A nanobody against a STAS/SEC14 domain-containing protein

The starting design is a nanobody that sits mainly against a helix of its target, a STAS/SEC14 domain-containing protein from Plesiocystis pacifica. Every structure and outcome here is a computed prediction, not a laboratory measurement.

Target sequence: MKHSMQWHDDLLVVAVEGLVKPEEARSLGLQMIEMLSDVRPRLVLLDYTRMTVALSLETRRATREVAEGLTWDRAAIYGITNINRMVLRVLVTLLGMANNTQFFATEAEARAWLQAHHA

Starting binder: QVQLVESVGGLVQPGDSLRLSCAASGPTFRLFAMAWFRQVPGKEREFVSHIFSRGITEYADSVEGRFTISRDSAKRTVYLQMNTLAPEDTAAYYCAAVAEARWNLLYPENYDSWGQGTLVTVSS

Structure prediction before any mutation:
């Protein structure tokens, strides 16, 4: 799996490719917690354009577990299928993060939203 | 360039404990993560555990609850406490480090520096 997580200026950019295994979701979340800990504002861009496999039940559970330790000021998700978008909307709602997490069709829309609130 | 030196491993009995250490040296002291991997001959290196610079840890499912990774940041040493050892834990154990943030750290190709490995044998 060729996932990535890197700083681009003040924005943490996460890209996923193919299938996300439960251990990868857990590891992803733990690394996000590490990298965001002393950063303000905490701005995250999640690129799902290359995610080709629906999130398994085990991966959703692992995501929920690690996300309880995650906080961000804004996270923008783009390029996600309708099925996975519905799953992630439920997850972010259960975590109390629905107001600061938004879904977009394109990277440009996602970046504009991230910049408009914390510029 | 970071150099990594593992402690001597050992031959132990099932149920025993063993502690490995890995000392990092070199001009760069800001390591994003340090890790332990293990390898059985004829198989790929397997993730065991890693620790981020801020102390967050992660474990492979096969060792969680039995192994503990820790570090002494003052001396740049990472430790692996291995409890309740079983024959399936027999492997060469490798210390690894990465200087800058990189993903996916479950995979050995994403680490910059490696120790030479140390053999742990758990008799069957």
């Amino acid at each position: 799996m060729k996932h990535s997580m890197q700083w681009h200026d003040d924005l943490l950019v996460v890209a996923v490719e193919g299938l996300v295994k439960p251990e990868e979701a857990r590891s992803l979340g733990l690394q996000m917690i590490e990298m965001l800990s002393d950063v303000r504002p905490r701005l995250v861009l999640l690129d799902y354009t290359r995610m080709t496999v629906a999130l398994s039940l085990e991966t959703r559970r692992a995501t929920r577990e690690v996300a309880e330790g995650l906080t961000w000021d804004r996270a923008a998700i783009y390029g996600i299928t309708n099925i996975n978008r519905m799953v992630l909307r439920v997850l972010v709602t259960l975590l109390g993060m629905a107001n600061n997490t938004q879904f977009f069709a394109t990277e440009a829309e996602a970046r504009a939203w991230l910049q408009a609130h914390h510029a | 360039q970071v150099q990594l030196v593992e402690s001597v491993g050992g031959l132990v009995q099932p149920g025993d404990s063993l502690r490995l250490s890995c000392a990092a040296s070199g001009p760069t002291f800001r390591l994003f993560a340090m890790a332990w991997f293990r390898q059985v001959p004829g198989k790929e290196r397997e993730f065991v555990s890693h620790i981020f610079s801020r102390g967050i840890t992660e474990y492979a499912d096969s060792v969680e609850g039995r192994f503990t990774i820790s570090r002494d940041s003052a001396k740049r040493t990472v430790y692996l406490q291995m409890n309740t050892l079983a024959p399936e834990d027999t492997a060469a154990y490798y210390c690894a480090a990465v200087a800058e943030a990189r993903w996916n750290l479950l995979y050995p190709e994403n680490y910059d520096s490696w120790g030479q490995g140390t053999l742990v044998t758990v008799s069957s």

Numbering runs sequentially along each chain, without an antibody scheme. The binder's CDR3 loop covers the helix around target Glu24 and reaches toward Met35. CDR2 meets the stretch from target Ser27 to Asp38, and CDR1 contributes Phe32. Every swap is in the binder, and each mutant is compared with the baseline, the best design so far.

Do Phe52→Leu and Leu105→Lys render the binder less effective? Phe52 in CDR2 rests on target Leu30, Gln31 and Glu34, while Leu105 in CDR3 grazes Gln31. Yes, predicted binding is far weaker, and no reliable pose emerges. Leucine may cover the helix less well than a ring, though the new charge could also matter.

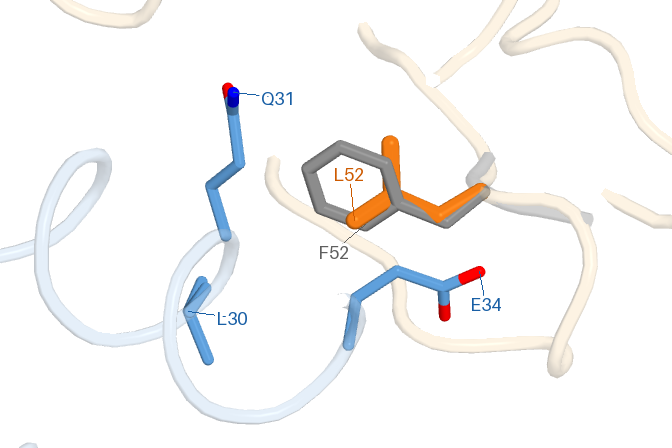
Phe52→Leu overlaid on the baseline pose, with the old side chain gray, the new one orange, and target Leu30, Gln31 and Glu34 blue. Each close-up shows one of several predicted models, with close polar atoms joined by dashes; some don't hold up in repeat predictions, and the text doesn't count them.

Are Arg54→Gly and Leu106→Ile likely to hurt the interaction? Arg54 in CDR2 hydrogen-bonds to target Glu34 and Ser37 and forms a salt bridge with Asp38. Leu106 in CDR3 lies against target Glu23, Glu24 and Ser27. Yes, they are predicted to hurt it. Gly54 keeps only the backbone bond to Glu34, and Ile106 touches only Glu23. Binder Asn104 gains packing on Glu24 while Phe32 loses Glu34, so a thinner interface overall may be the cause.

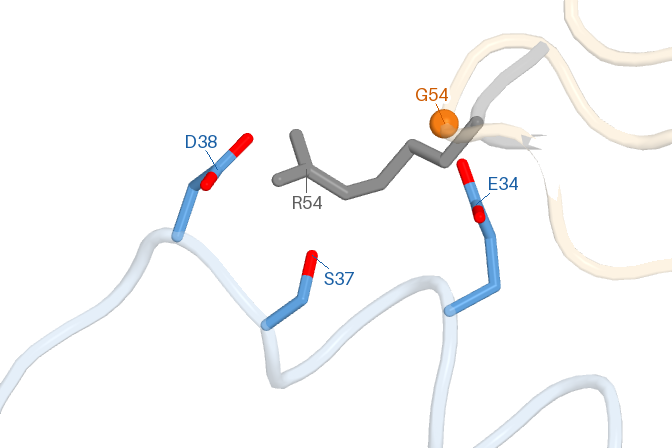
Arg54→Gly beside target Glu34, Ser37 and Asp38.

What happens if we go with Arg54→Tyr and Leu105→Thr? These replace the partner of target Asp38 and a light contact with Gln31. Modelled binding gets much weaker, and the binder's placement becomes uncertain. The rigid ring may fit poorly, or the branched threonine may disturb CDR3.

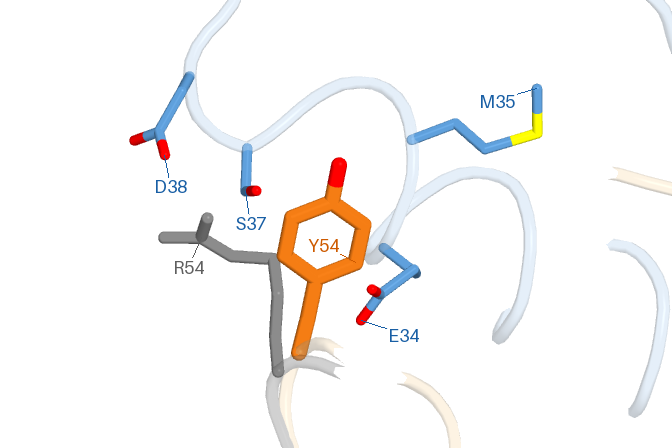
Arg54→Tyr overlaid on the baseline pose, near target Glu34, Met35, Ser37 and Asp38.

Is binding lost with Thr57→Val and Leu106→Asn? Thr57 in CDR2 only brushes target Leu30, whereas Leu106 covers Glu23, Glu24 and Ser27. Yes, predicted binding declines sharply, leaving no dependable pose. A short polar asparagine may be a poor substitute for leucine's packing surface.

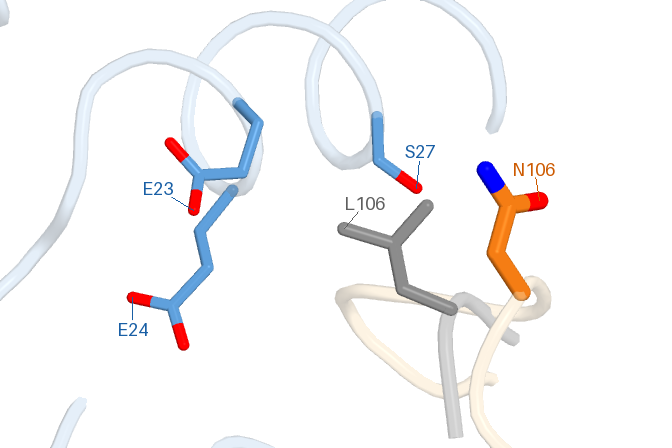
Leu106→Asn beside target Glu23, Glu24 and Ser27.

Do Phe32→Trp and Leu106→Arg make the binder less effective? Phe32 touches target Gln31, Glu34 and Met35, at the opposite end of the helix from Leu106 and its contact with target Glu23. Yes, it is predicted to be far less effective, with no convincing fit. Both replacements are larger, so crowding is one possible reason.

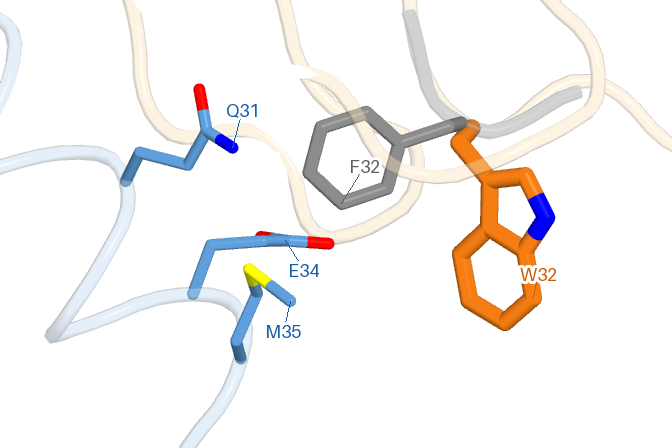
Phe32→Trp overlaid on the baseline pose, near target Gln31, Glu34 and Met35.

Would you expect Phe52→Ala, Leu105→Ser and Tyr107→Phe to hurt? The first two positions meet target Gln31, and Tyr107 in CDR3 hydrogen-bonds to target Glu24. Yes, the computed interaction suffers badly, and no clear pose remains. Losing the ring at 52 may leave a gap, although the mutant also gives up a leucine and the tyrosine hydroxyl.

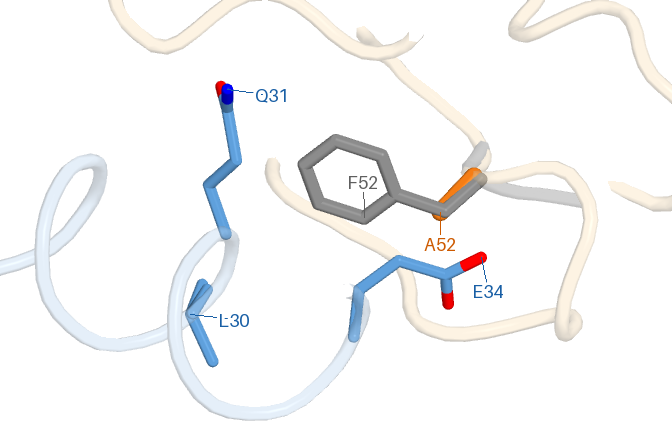
Phe52→Ala overlaid on the baseline pose, near target Leu30, Gln31 and Glu34.

What happens to binding with Phe32→Pro, Ser53→Pro and Arg102→Leu? Phe32 lies on the helix, Ser53 in CDR2 hydrogen-bonds to target Glu34, and Arg102 in CDR3 makes a backbone hydrogen bond to target Gln31. Predicted binding gets weaker. Pro32 has no lasting contact, Pro53 just skims Glu34, and Leu102 meets target Gln6 instead. That new contact probably cannot repay the lost packing and hydrogen bonds.

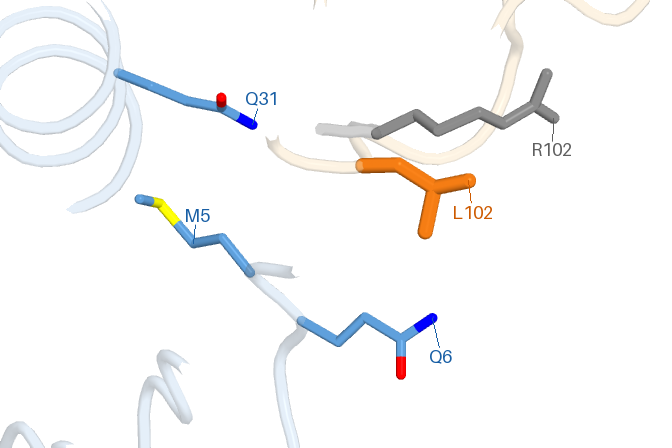
Arg102→Leu with target Met5, Gln6 and Gln31.

Is binding lost with Phe52→Leu and Thr57→Val? Both original residues meet target Leu30, the ring closely and the threonine only faintly. Yes, computed binding falls steeply, without a trustworthy pose. Both replacements are nonpolar, which suggests that hydrophobic character alone is not enough in this part of CDR2.

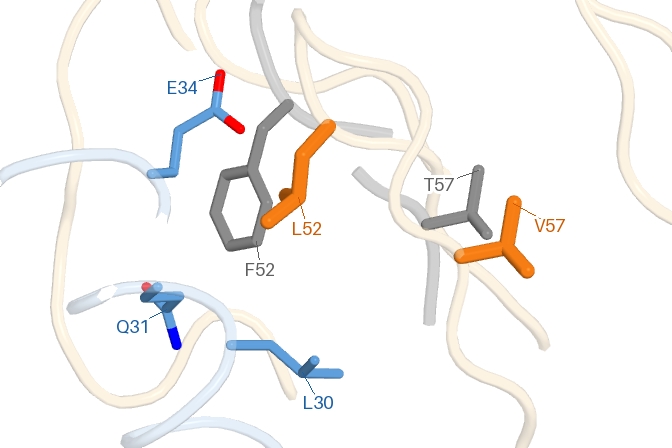
Phe52→Leu and Thr57→Val with target Leu30, Gln31 and Glu34.

Do Phe52→Leu and Arg102→Asn leave the binder less effective? Both positions engage target Gln31, one by packing and the other through a backbone bond. Yes, it is far less effective in the prediction and cannot be placed reliably. Leu52 has now fared badly with three different companions, which points to the missing ring without isolating it.

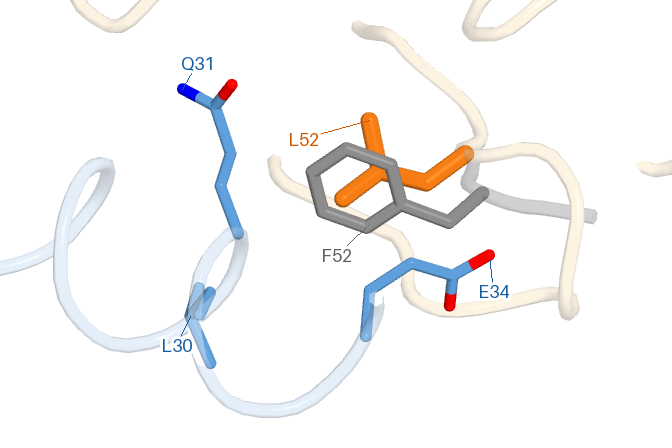
Phe52→Leu beside target Leu30, Gln31 and Glu34.

Are Arg54→Gly and Trp103→Phe likely to harm the interaction? Arg54 reaches target Glu34, Ser37 and Asp38, while Trp103 in CDR3 sits against target His3, Ser4, Glu24 and Leu28. No, they are predicted to help, and this mutant becomes the baseline. Phe103 keeps His3, Ser4 and Leu28 and trades Glu24 for Ser27 and Gln31. Gly54 retains the backbone bond to Glu34, though binder Phe32 loses Glu34 and Tyr107 loses its bond to Glu24. The smaller ring may settle better against the helix here. Since Gly54 also appeared in a losing mutant, its own contribution is unclear.

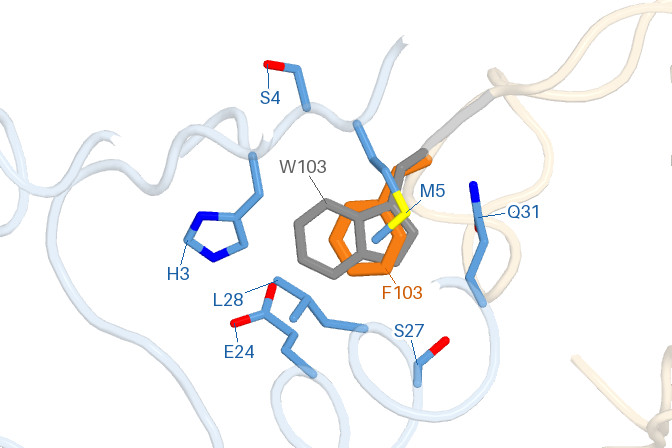
Trp103→Phe among target His3, Ser4, Glu24, Ser27, Leu28 and Gln31.

What happens if we choose Ile56→Phe and Tyr111→Phe? Ile56 in CDR2 nestles against target Leu30, Ile33 and Glu34, while Tyr111 in CDR3 has no consistent target contact. Predicted binding gets far weaker, with no settled pose. A ring may be too bulky at 56, though an indirect effect from 111 is possible.

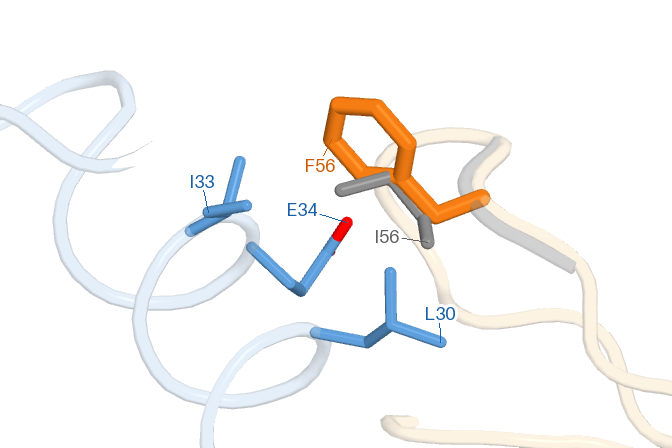
Ile56→Phe overlaid on the baseline pose, near target Leu30, Ile33 and Glu34.

Is binding lost with Phe29→Ser, Phe32→Leu and Leu106→Tyr? In this baseline, Phe29 in CDR1 makes no stable contact, Phe32 touches target Gln31 and Met35, and Leu106 touches target Glu23 and Ser27. No, predicted binding improves, and all three swaps enter the baseline. Ser29 stays out of the interface, Leu32 meets Gln31 and Glu34, and Tyr106 adds target Arg26, perhaps because its ring reaches farther. Binder Ala101 gains target Met5, and Leu105 gains packing on Gln31 and a backbone bond to Ser27. Meanwhile, binder Ser53 loses its bond to Glu34, and Ile56 loses Leu30 and Glu34. The benefit may come from CDR3 sitting more closely overall.

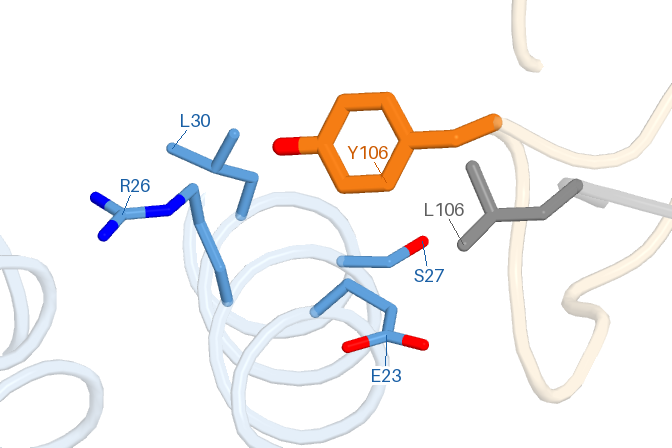
Leu106→Tyr with target Glu23, Arg26, Ser27 and Leu30.

Do Phe52→Lys and Arg102→Val render the binder less effective? Phe52 still covers target Leu30, Gln31 and Glu34, and Arg102 keeps its backbone bond to Gln31. Yes, modelled binding is much poorer, and the pose is uncertain. Lysine could in principle pair with Glu34, but it probably cannot replace a flat packing face.

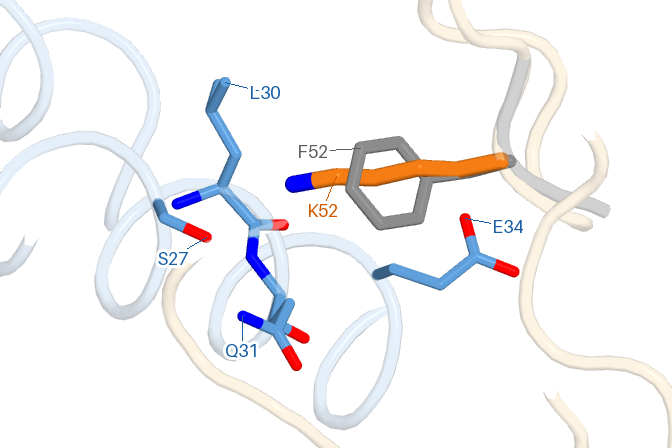
Phe52→Lys overlaid on the baseline pose, near target Ser27, Leu30, Gln31 and Glu34.

Can you tell whether Phe103→Arg and Tyr106→Lys are likely to hurt? Phe103 now rests on target Lys2, His3 and Glu24, and Tyr106 on target Glu23, Arg26 and Ser27. Yes, the predicted damage is large, with no credible pose. Despite the nearby glutamates, ring packing may matter more than charge pairing, and target Lys2 and Arg26 could repel the new side chains.

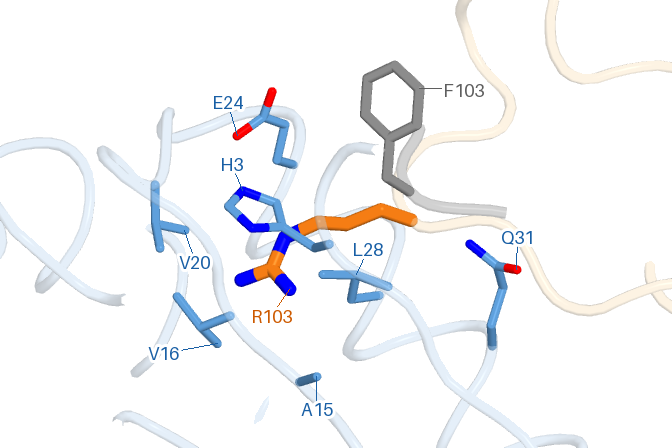
Phe103→Arg overlaid on the baseline pose, near target His3, Glu24, Leu28 and Gln31.

What happens to binding with Phe52→Thr and Ile56→Thr? Phe52 spans target Leu30, Gln31 and Glu34, and Ile56 touches target Ile33. It gets far weaker in the prediction, which finds no reliable placement. Two small polar residues probably cover the nonpolar Leu30 and Ile33 patch poorly.

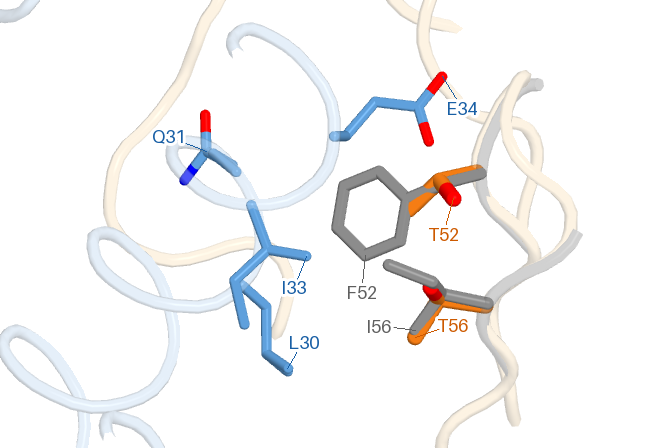
Phe52→Thr and Ile56→Thr overlaid on the baseline pose, near target Leu30, Gln31, Ile33 and Glu34.

Is binding lost with Glu58→Tyr and Phe103→Trp? Glu58 in CDR2 leans on target Leu30, and Phe103 on target Lys2, His3 and Glu24. No, a gain is predicted, and both swaps are kept. Tyr58 holds Leu30 and adds target Arg26, while the restored Trp103 touches the same residues as Phe103. The added contact makes tyrosine a plausible cause, but the two swaps are not tested separately.

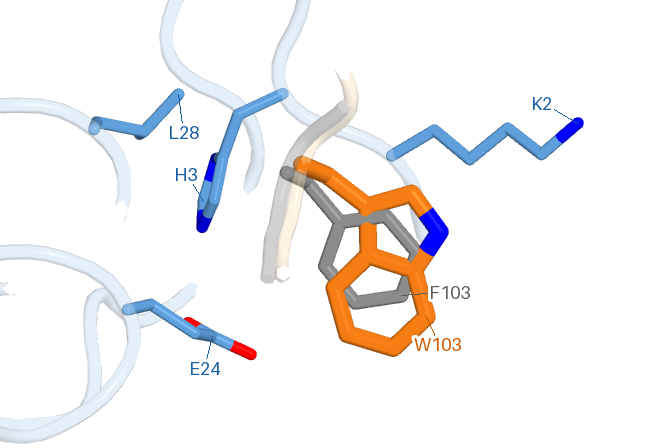
Phe103→Trp with target Lys2, His3, Glu24 and Leu28.

This last mutant is the best design overall, with a confidently modelled interface and far better predicted binding than the start. It carries Phe29→Ser, Phe32→Leu, Arg54→Gly, Glu58→Tyr and Leu106→Tyr, with tryptophan back at 103.

Final binder: QVQLVESVGGLVQPGDSLRLSCAASGPTSRLLAMAWFRQVPGKEREFVSHIFSGGITYYADSVEGRFTISRDSAKRTVYLQMNTLAPEDTAAYYCAAVAEARWNLYYPENYDSWGQGTLVTVSS

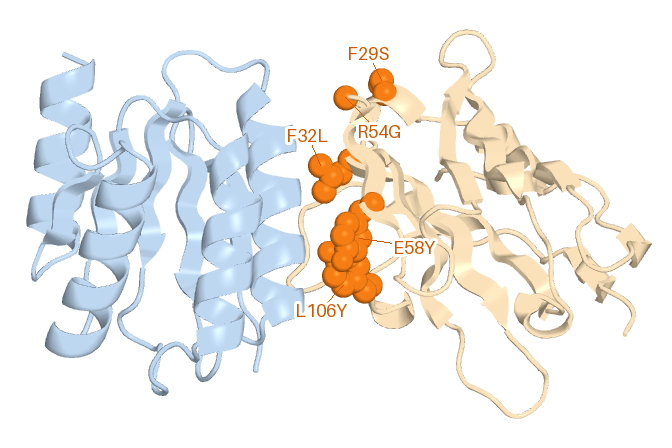
The final complex, with the target pale blue, the binder pale orange and side chains that differ from the start as orange spheres.

For this target, the predictions favor aromatic and nonpolar side chains laid along the helix, even where its residues are charged. In CDR2, that means Phe52 over target Leu30, Gln31 and Glu34, Ile56 against Ile33, and Tyr58 across Arg26 and Leu30. In CDR3, they favor tryptophan or phenylalanine at 103, near target His3 and Glu24, and tyrosine at 106, over Glu23 and Ser27. Binder Leu32 and Ala101 add packing, while positions 54, 102 and 105 make backbone hydrogen bonds to target Glu34, Gln31 and Ser27, respectively. The salt bridge to target Asp38 appears dispensable.

The predictions disfavor mutants that replace Phe52 or Ile56, put prolines at 32 and 53, make 105 polar, or bring positive charge to 103 or 106. Because every swap came with others, these preferences are inferred from combinations.